# Design review: a nanobody against a Rhodococcus lectin/glucanase superfamily protein

The target is a concanavalin A-like lectin/glucanase superfamily protein from an unclassified Rhodococcus.

Target sequence: MNPAIAGRPTLVQGDKLRLFEGVTRLNENVAINIKNRSFSLTAQVQVPETGADGVIVTQGGRTGGWCLFTEGGKLGYHYNYCGLQRTTALSDDSLTPGQHQVRVEFTYDGDGIGKGGTATLYIDGDESGSARVPRTHPLYFSFDEGLDVGVDTGMPVYEGYKSPRGKFTGRIDWADIELGDDDHSHLIDPDDALAAVLKHQ

Starting nanobody, numbered sequentially rather than by an antibody scheme: QVQLQESGGGLVQPGGSLRLSCAASGSVSSIYETGWYRQAPGKQRELVAAIFSDDEPLYADSVKGRFTISRDNAKNTVYLQMNSLKPEDTAVYYCTAVLEEDEREYWGQGTQVTVSS

Predicted starting complex, target first:
């Protein structure tokens, strides 16, 4: 679901998409295209006293996709190449109870298709963990699976978390996908998304 | 435009072997990836094996040690040697290719492999 005004074409025509908890099965053809390029995913989350576990955002499924998740209190990123080659990054630190901004930056390895890249995790603007993804999907992640926020519908990309169907134990206030290189702060001002919506109206 | 033609499917007893071939024709340029998918009735299509431009193969866990993918660049042909076949290997097998400068994934028509039990 796009945050654009109801009944109109989406105003997300450039390099950014904001998602909200409750979005499920967003079709890959209408989601922002992160294939073969660098991107970031940033989410504002509320972590309960019992700790963080489950999906923040996932796209694709058992036959290919990616997932930003929490497991045993740690932030993680998982890339599933075709169901055959899997890469997981986990944060060095755990998420404490309370409000956090969590983020993965994917730095694509160059020109052309399917070149792989490096996923780097951030908690509240501080780098915490990374992993190299050797190969990436050049055309699509999955034939039948979509993008979910806060839960994993269908056949999961990653199954390491304990929460049933990947339901995030806390709350996700928003999740932003943005193409291209970041501004080096590794944080997003929550008010920037409101300003962008008002500007395009 | 690229065309892919599979051959080598058929009926085989459990424990037997088959060799699938996939010949590419047409305007074949740099190949990023070639591979084999299979689809059994009522199941999702799954990647069985792939080979990349650096000749590194990948295999599904269900076929590791039994299947071998290889290619002959001079003939633009990829092979799948399938040994120790099991009834669960029964499926239509499709050859696929992704070219470096193309936004398309090419597919053959498929070849039936049936492992009787």
């Amino acid at each position: 679901m796009n945050p654009a005004i109801a009944g109109r074409p989406t105003l997300v025509q450039g390099d950014k998409l904001r998602l909200f908890e409750g979005v499920t099965r967003l079709n890959e053809n209408v989601a922002i295209n992160i294939k073969n390029r660098s991107f970031s995913l940033t989410a504002q989350v509320q972590v309960p006293e019992t700790g963080a576990d489950g999906v923040i955002v996932t796209q694709g499924g058992r036959t290919g996709g990616w997932c930003l998740f929490t497991e045993g209190g740690k932030l993680g990123y998982h890339y599933n190449y075709c169901g055959l080659q899997r890469t997981t990054a986990l944060s060095d630190d755990s998420l404490t109870p309370g409000q956090h901004q969590v983020r993965v930056e994917f730095t694509y390895d160059g020109d052309g298709i399917g070149k792989g890249g490096t996923a780097t995790l951030y908690i509240d603007g501080d780098e915490s963990g990374s992993a190299r993804v050797p190969r990436t999907h050049p055309l699509y992640f999955s034939f039948d699976e979509g993008l979910d926020v806060g839960v994993d519908t269908g056949m999961p990309v990653y199954e390491g978390y304990k929460s049933p169907r990947g339901k995030f134990t806390g709350r996700i206030d928003w999740a932003d996908i943005e193409l291209g290189d970041d501004d080096h702060s590794h944080l997003i001002d929550p008010d920037d998304a409101l300003a962008a919506v008002l500007k395009h109206q | 435009q690229v065309q892919l033609q599979e051959s080598g499917g058929g009926l085989v007893q459990p424990g037997g072997s088959l060799r699938l071939s996939c010949a590419a024709s047409g305007s074949v340029s740099s190949i990023y990836e070639t591979g084999w998918y299979r689809q059994a009735p009522g199941k999702q299509r799954e990647l069985v094996a792939a080979i990349f431009s650096d000749d590194e193969p990948l295999y599904a866990d269900s076929v590791k040690g039994r299947f071998t993918i290889s290619r002959d660049n001079a003939k633009n042909t990829v092979y799948l040697q399938m040994n120790s076949l099991k009834p669960e290997d029964t499926a239509v097998y499709y050859c696929t290719a992704v070219l470096e400068e193309d936004e398309r994934e090419y597919w053959g028509q498929g070849t039936q492999v049936t492992v009787s039990s």

Every structure and outcome here is a computational prediction, with no laboratory measurement behind it.

## 1. E101→S

The change E101→S, in the binder's CDR3, is predicted to improve binding over the starting design. Neither side chain makes a steady target contact, but neighbouring binder E100 gains one with target I113. Removing a charge from this acidic loop may help it settle against the target. The variant becomes the incumbent, the design on which further changes are made.

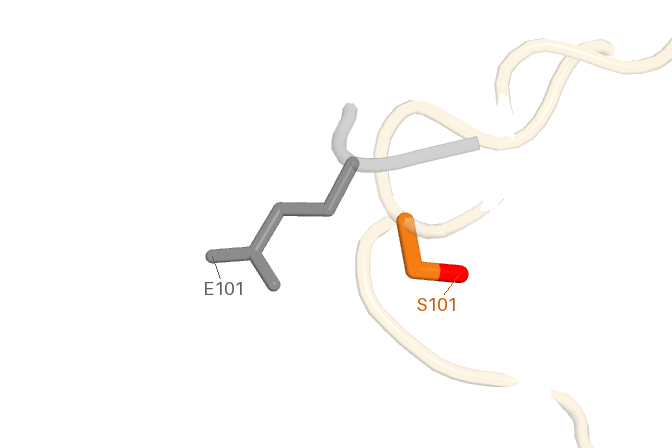
E101→S, with the old side chain gray and the new one orange; target residues, blue in close-ups, are too distant to appear here. Throughout, dashed lines are the polar contacts of just the one model drawn; the discussion ignores those that don't recur across predictions.

## 2. L58→T/Y59→V/E105→F

Computed binding goes down sharply with L58→T/Y59→V in CDR2 and E105→F in CDR3. In the incumbent, binder L58 lies against target Y81, L84 and Q85, Y59 grazes target L84, and E105 hydrogen-bonds to target Y140. The variant cannot be placed reliably, so its contacts are unknown. The smaller CDR2 side chains may cover the hydrophobic patch less well, but no change is isolated and none is kept.

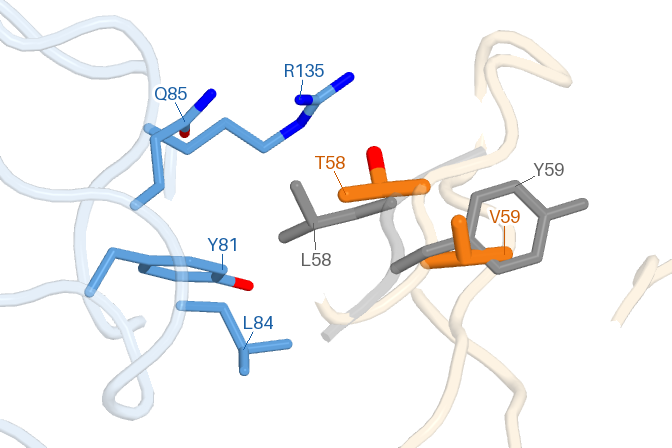
L58→T/Y59→V laid onto the earlier pose, with target Y81, L84, Q85 and R135.

## 3. Y32→V/D54→W/E105→M

Y32→V/D54→W/E105→M, one change in each CDR, ranks far lower, and the incumbent stands. Binder Y32 ordinarily rests on target I113, G114 and P138 and hydrogen-bonds to the G114 backbone. Binder D54 just reaches target R135, while E105 bonds to target Y140. No dependable complex emerges. Valine has neither the reach nor the hydroxyl of tyrosine, making it a plausible cause, though the other changes may contribute.

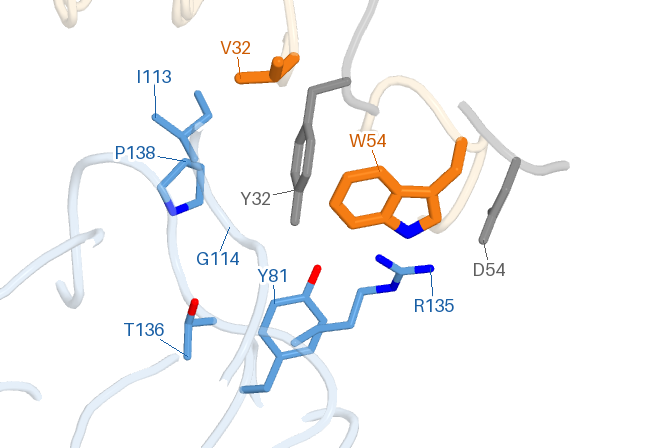
Y32→V/D54→W beside target Y81, I113, G114, R135 and P138.

## 4. F52→N/V98→I

Predicted affinity rises with F52→N in CDR2 and V98→I in CDR3, and both are carried forward. Isoleucine's extra carbon lets binder position 98 reach target P138 as well as L139, a good nonpolar match. Binder N52 gives up the ring's contact with target Y81 but stays against R135. That arginine gains a salt bridge to binder E33, a hydrogen bond to the E56 backbone and contact with L58. Either the fuller packing or this polar network could account for the gain.

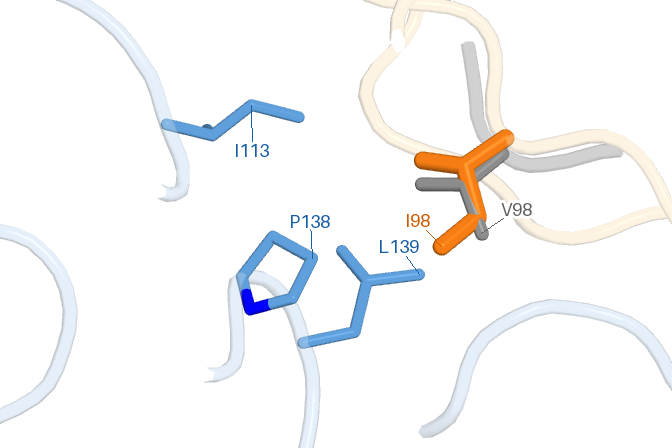
V98→I, with the old binder laid onto the new pose, beside target I113, P138 and L139.

## 5. Y32→N/E56→K/E103→Y

Spanning all three CDRs, Y32→N/E56→K/E103→Y is predicted to impair binding and is set aside. Binder N32 keeps target I113 but loses G114, P138 and the backbone hydrogen bond. Binder K56 retains the bond to target R135, as a main-chain interaction can. Binder Y103 adds target M1, P3 and A6 to its I113 contact.

The pose shifts, and target K115 trades a salt bridge with binder E100 for a hydrogen bond with S53. The new contacts apparently fail to repay these losses.

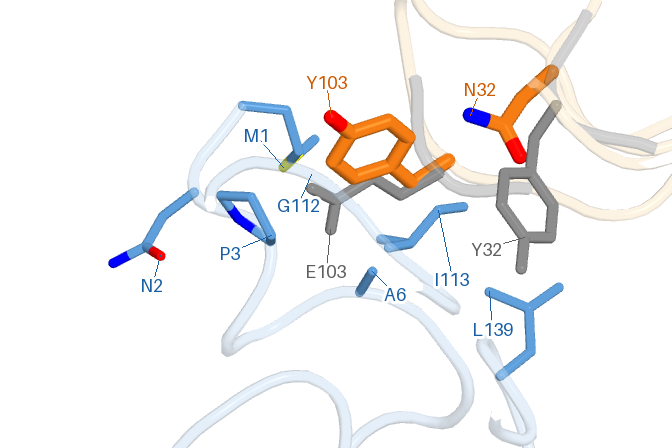
Y32→N/E103→Y near target M1, P3, A6, I113 and L139.

## 6. Y32→D

On its own, Y32→D in CDR1 sends predicted affinity far down, leaving the incumbent in place. The binder no longer has a trustworthy placement. Aspartate is probably too short to reproduce tyrosine's bond to the target G114 backbone, and its charge is a poor match for nonpolar target I113 and P138.

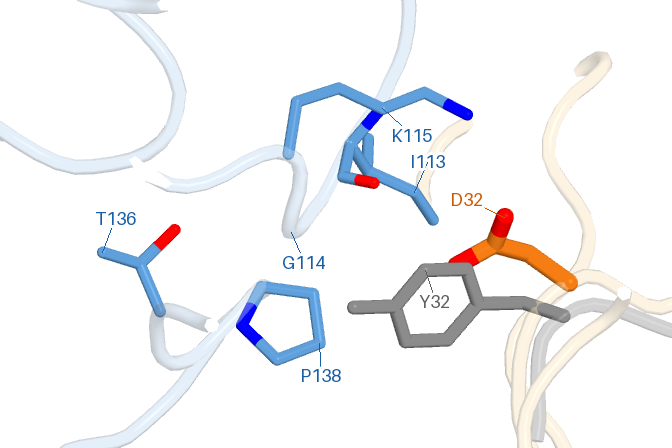
Y32→D with target I113, G114, K115, T136 and P138.

## 7. E103→N

The single CDR3 change E103→N ranks far below the incumbent and is dropped. Binder E103 leans on target I113, and the asparagine variant has no reliable docking geometry. That modest contact does not explain so large a fall.

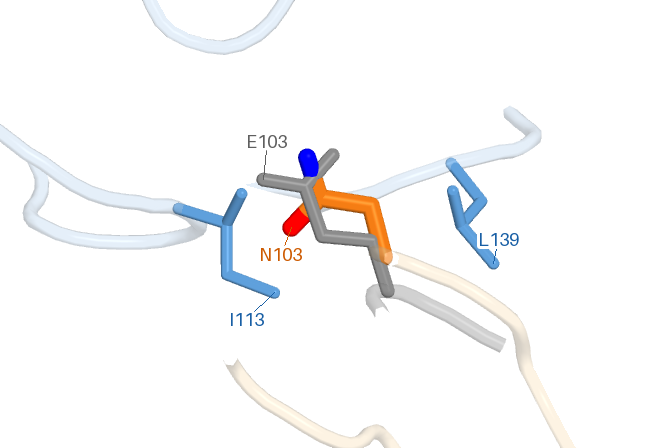
E103→N next to target I113 and L139.

## 8. N52→S/Y59→N/R104→D

With N52→S/Y59→N in CDR2 and R104→D in CDR3, computed binding drops steeply, so the incumbent stays. Binder N52 sits against target R135, whereas Y59 and R104 only brush target L84 and L139, respectively. The variant's own contacts are uncertain. Shortening residue 52 could loosen the arrangement around target R135, and reversing a charge could disturb the acidic CDR3, but these effects cannot be separated.

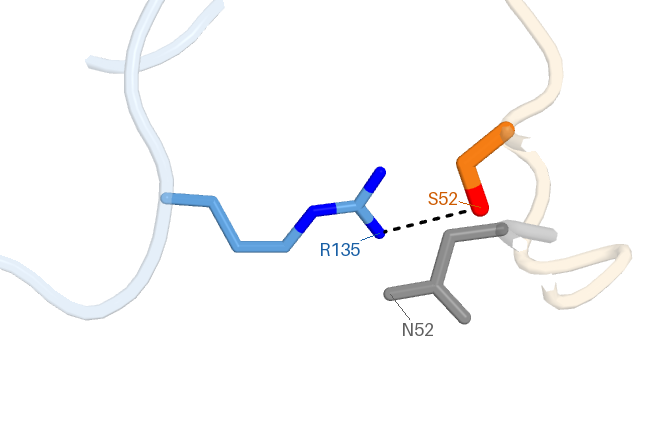
N52→S beside target R135.

## 9. E33→N/Y59→F/E103→K

A large fall in predicted affinity follows E33→N/Y59→F/E103→K, which is not kept. In the incumbent's CDR1, E33 hydrogen-bonds to target Y81 and forms a salt bridge with R135. Binder Y59 skims target L84, and E103 meets target I113. The variant yields no credible pose. Neutral asparagine cannot keep the salt bridge, which is one possible cause alongside the charge reversal at 103.

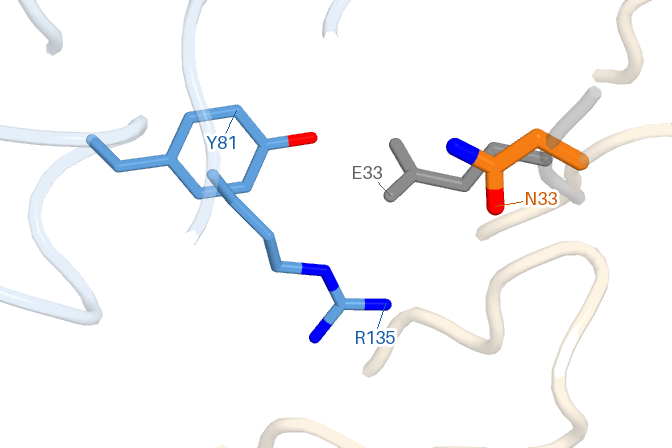
E33→N laid onto the earlier pose, with target Y81 and R135.

## 10. Y32→W/E103→A

Pairing Y32→W in CDR1 with E103→A in CDR3 is predicted to impair binding greatly, and the incumbent holds. Binder W32 still covers target I113, G114 and P138, with its hydrogen bond moving from the backbone of G114 to that of I113. Binder A103 loses target I113 and only grazes L139. These small differences in contact leave the size of the loss unexplained.

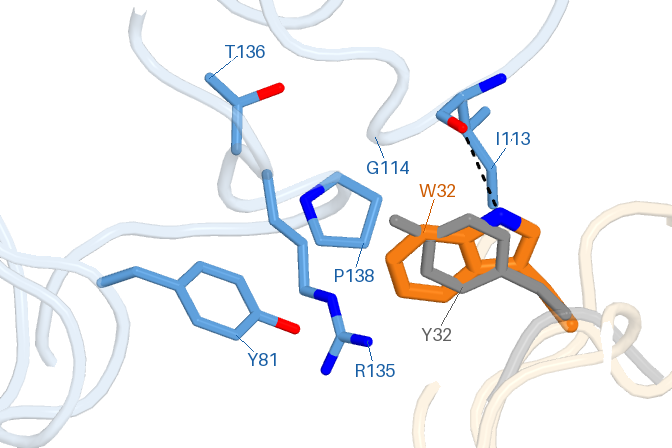
Y32→W among target Y81, I113, G114, T136 and P138.

## 11. Y32→R/I51→T/E103→M

The variant Y32→R/I51→T/E103→M ranks much lower and is discarded. Binder Y32 and E103 both touch target I113 in the incumbent, while I51 in CDR2 has no steady partner on the target. The new side chains cannot be located with confidence. A flexible, charged arginine may be a poor substitute for the ring at 32, and threonine at 51 could unsettle the nanobody's own packing.

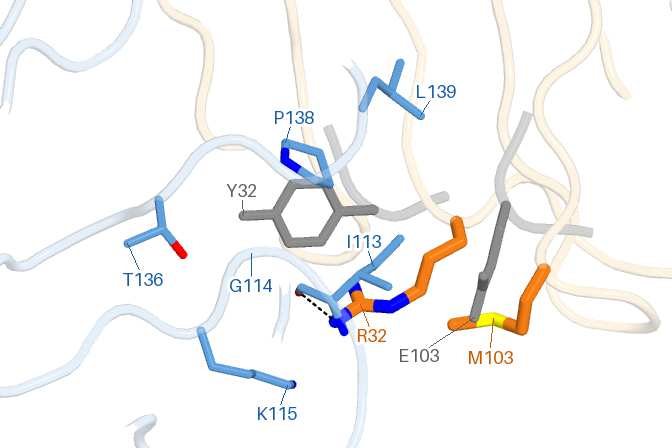
Y32→R/E103→M near target I113, G114, K115, P138 and L139.

## 12. Y32→E/P57→I/L58→I

Computed binding goes far down for Y32→E in CDR1 with P57→I/L58→I in CDR2, and none is retained. In the incumbent, binder P57 lightly touches target R135, and L58 spans target Y81, Q85 and R135. The variant has no well-defined placement. Glutamate at 32 probably shares aspartate's mismatch with target I113 and P138, although removing proline and moving the branch point at 58 may also reshape CDR2.

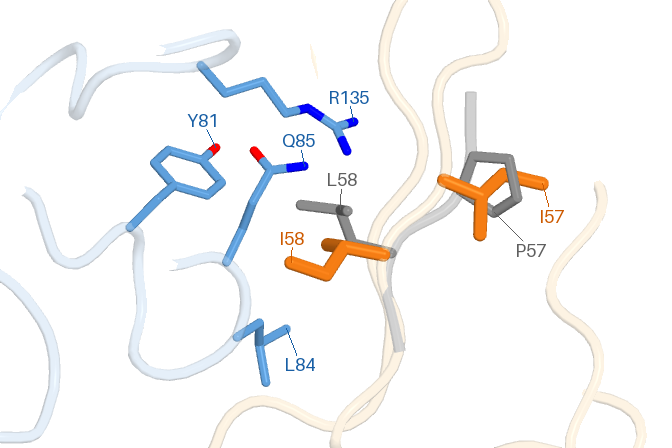
P57→I/L58→I laid onto the earlier pose, with target Y81, L84, Q85 and R135.

## 13. N52→F/E103→A/E105→M

N52→F in CDR2 with E103→A/E105→M in CDR3 ranks higher and becomes the incumbent. The restored binder F52 contacts target Y81 again as well as R135. Binder A103 exchanges target I113 for a faint contact with L139, and M105 lies against target Y140 without glutamate's hydrogen bond.

The pose shifts. Binder framework residue Y37 now hydrogen-bonds to target Y140 and meets F143, and binder Y32 adds a bond to the target T136 backbone. Target R135 loses its salt bridge to binder E33 and its contacts with E56 and L58. Aromatic packing and the new bonds seem to outweigh that network. E103→A and E105→M each appeared in a much lower-ranked variant, so the accompanying changes evidently matter.

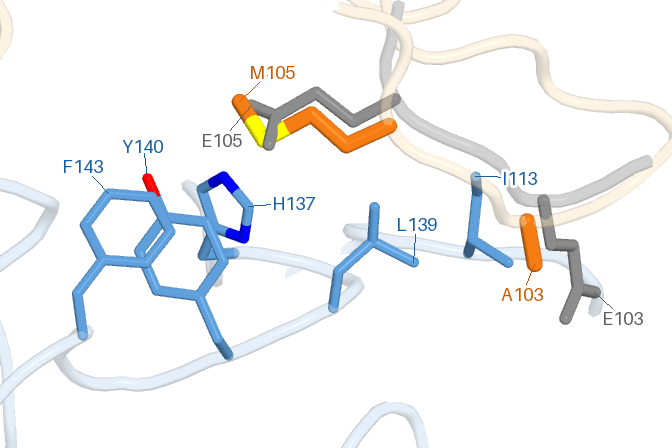
E103→A/E105→M with target I113, H137, L139, Y140 and F143.

## 14. I31→V/Y32→W/T34→N

Computed binding goes up with I31→V/Y32→W/T34→N, all in CDR1, and all three pass into the incumbent. Binder W32 keeps target I113, G114 and P138 and extends its larger ring to Y81. A hydrogen bond to the target I113 backbone replaces tyrosine's bonds to G114 and T136. Binder positions 31 and 34 have no steady target contact before or after.

Tryptophan did not engage target Y81 in variant 10. Its new neighbours or the shifted pose may seat it better here, so it cannot take the credit alone.

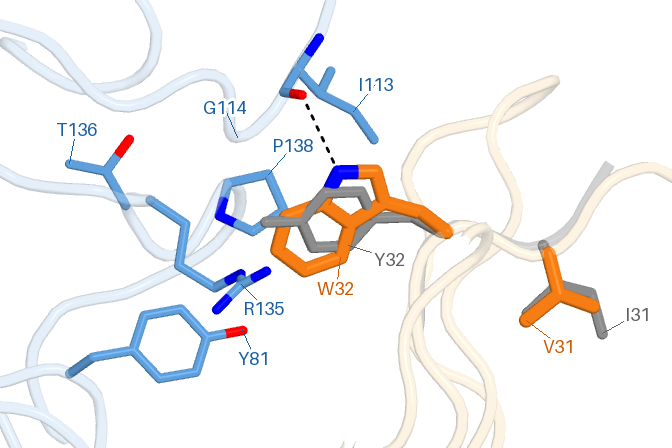
I31→V/Y32→W beside target Y81, I113, G114, T136 and P138.

## 15. E33→K/L58→F/Y59→F

Predicted affinity falls sharply with E33→K in CDR1 and L58→F/Y59→F in CDR2, so the incumbent is unchanged. There, binder E33 hydrogen-bonds to target Y81, L58 now rests against target L84, Q85 and R135, and Y59 just reaches target L84. No reliable pose is found for the variant. Lysine may be repelled by nearby target R135, and a rigid ring at 58 may not fit where leucine does.

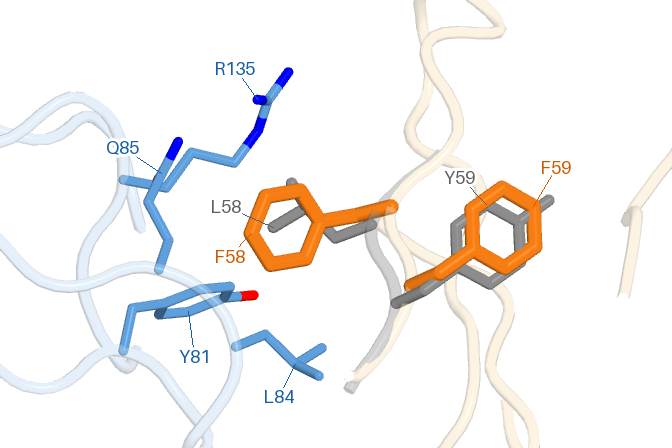
L58→F/Y59→F facing target Y81, L84, Q85 and R135.

## 16. F52→I/I98→V/R104→W

F52→I in CDR2 with I98→V/R104→W in CDR3 is predicted to impair binding severely and is rejected. Binder I52 keeps target Y81 but loses R135, and V98 keeps target L139 but loses P138. Binder W104 lacks even arginine's marginal contact with target L139. A new salt bridge from binder D55 to target R135 and contact between binder L58 and target Y81 do not compensate. Thinner packing at 52 and 98 is a reasonable explanation, though neither change is tested alone.

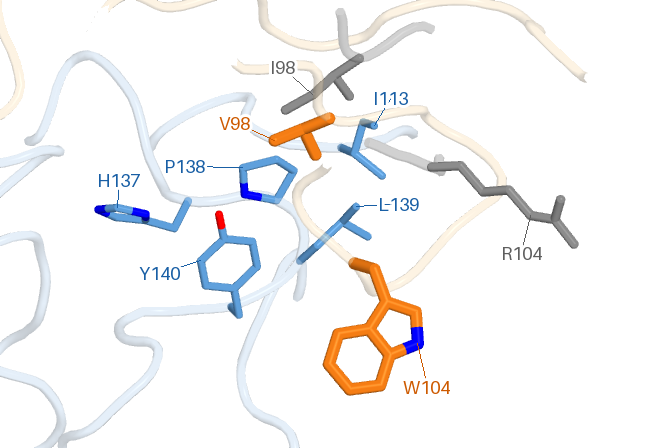
I98→V/R104→W near target I113, H137, P138, L139 and Y140.

## 17. F52→L/L58→S/Y59→R

The CDR2 variant F52→L/L58→S/Y59→R ranks far lower and is not adopted. The incumbent's F52 and L58 together cover target Y81, L84, Q85 and R135, with binder Y59 at the edge of L84. The variant's placement is too uncertain to read. Losing the ring and shrinking 58 to a polar serine probably strips away that cover, while arginine adds positive charge beside a hydrophobic residue.

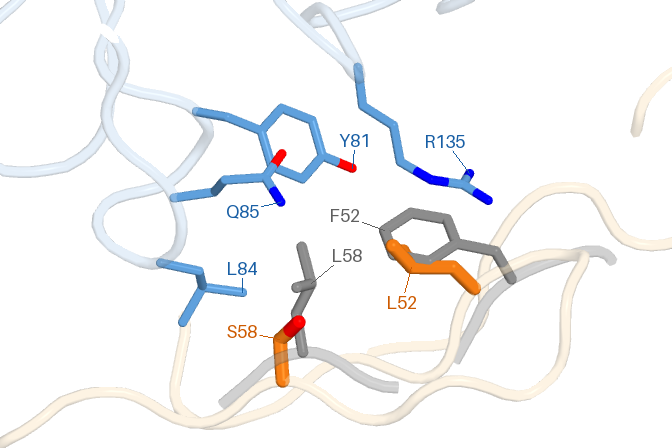
F52→L/L58→S with target Y81, L84, Q85 and R135.

## The resulting design and what the target wants

Variant 14 is the best design overall and ranks far above the start in predicted binding. It carries I31→V/Y32→W/T34→N/V98→I/E101→S/E103→A/E105→M, and its interface is modelled with confidence.

Final sequence: QVQLQESGGGLVQPGGSLRLSCAASGSVSSVWENGWYRQAPGKQRELVAAIFSDDEPLYADSVKGRFTISRDNAKNTVYLQMNSLKPEDTAVYYCTAILESDARMYWGQGTQVTVSS

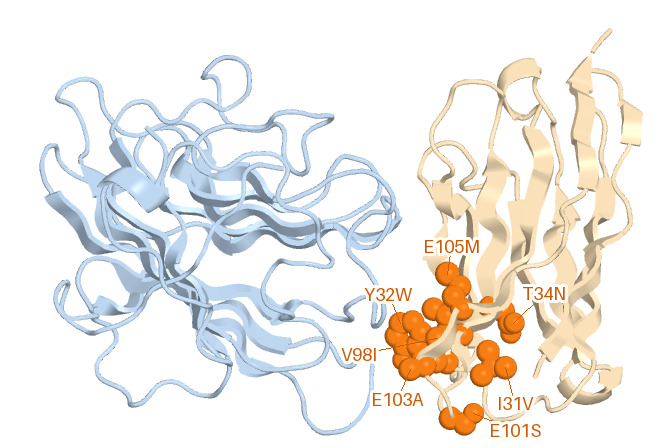
The final complex, with the target pale blue, the binder pale orange and side chains that differ from the start as orange spheres.

The predictions favor a largely aromatic and aliphatic binding face with a few well-placed hydrogen bonds. Binder position 32 does best with an aromatic hydrogen-bond donor that covers target I113, G114 and P138 and reaches the backbone there. Tyrosine serves, as does tryptophan in a suitable setting. Around target Y81, L84 and R135, the favored binder residues are glutamate at 33, phenylalanine at 52 and leucine at 58, although asparagine at 52 is also accommodated.

Along target P138, L139 and Y140, the predictions favor nonpolar binder I98 and M105, within a CDR3 less acidic than at the start. The binder's framework also contributes, though it is never varied: Y37 meets target Y140 and F143, W107 meets target F143, L47 meets target C82 and L84, and Q44 meets target T63 and E145.

The predictions argue against small or charged residues at binder position 32, and against asparagine at 103 in the one setting tried. Replacing binder E33, L58 or Y59, or trimming F52 and I98 to smaller aliphatic residues, also accompanies large computed losses. Those last warnings are less certain, because each comes from changes made in combination.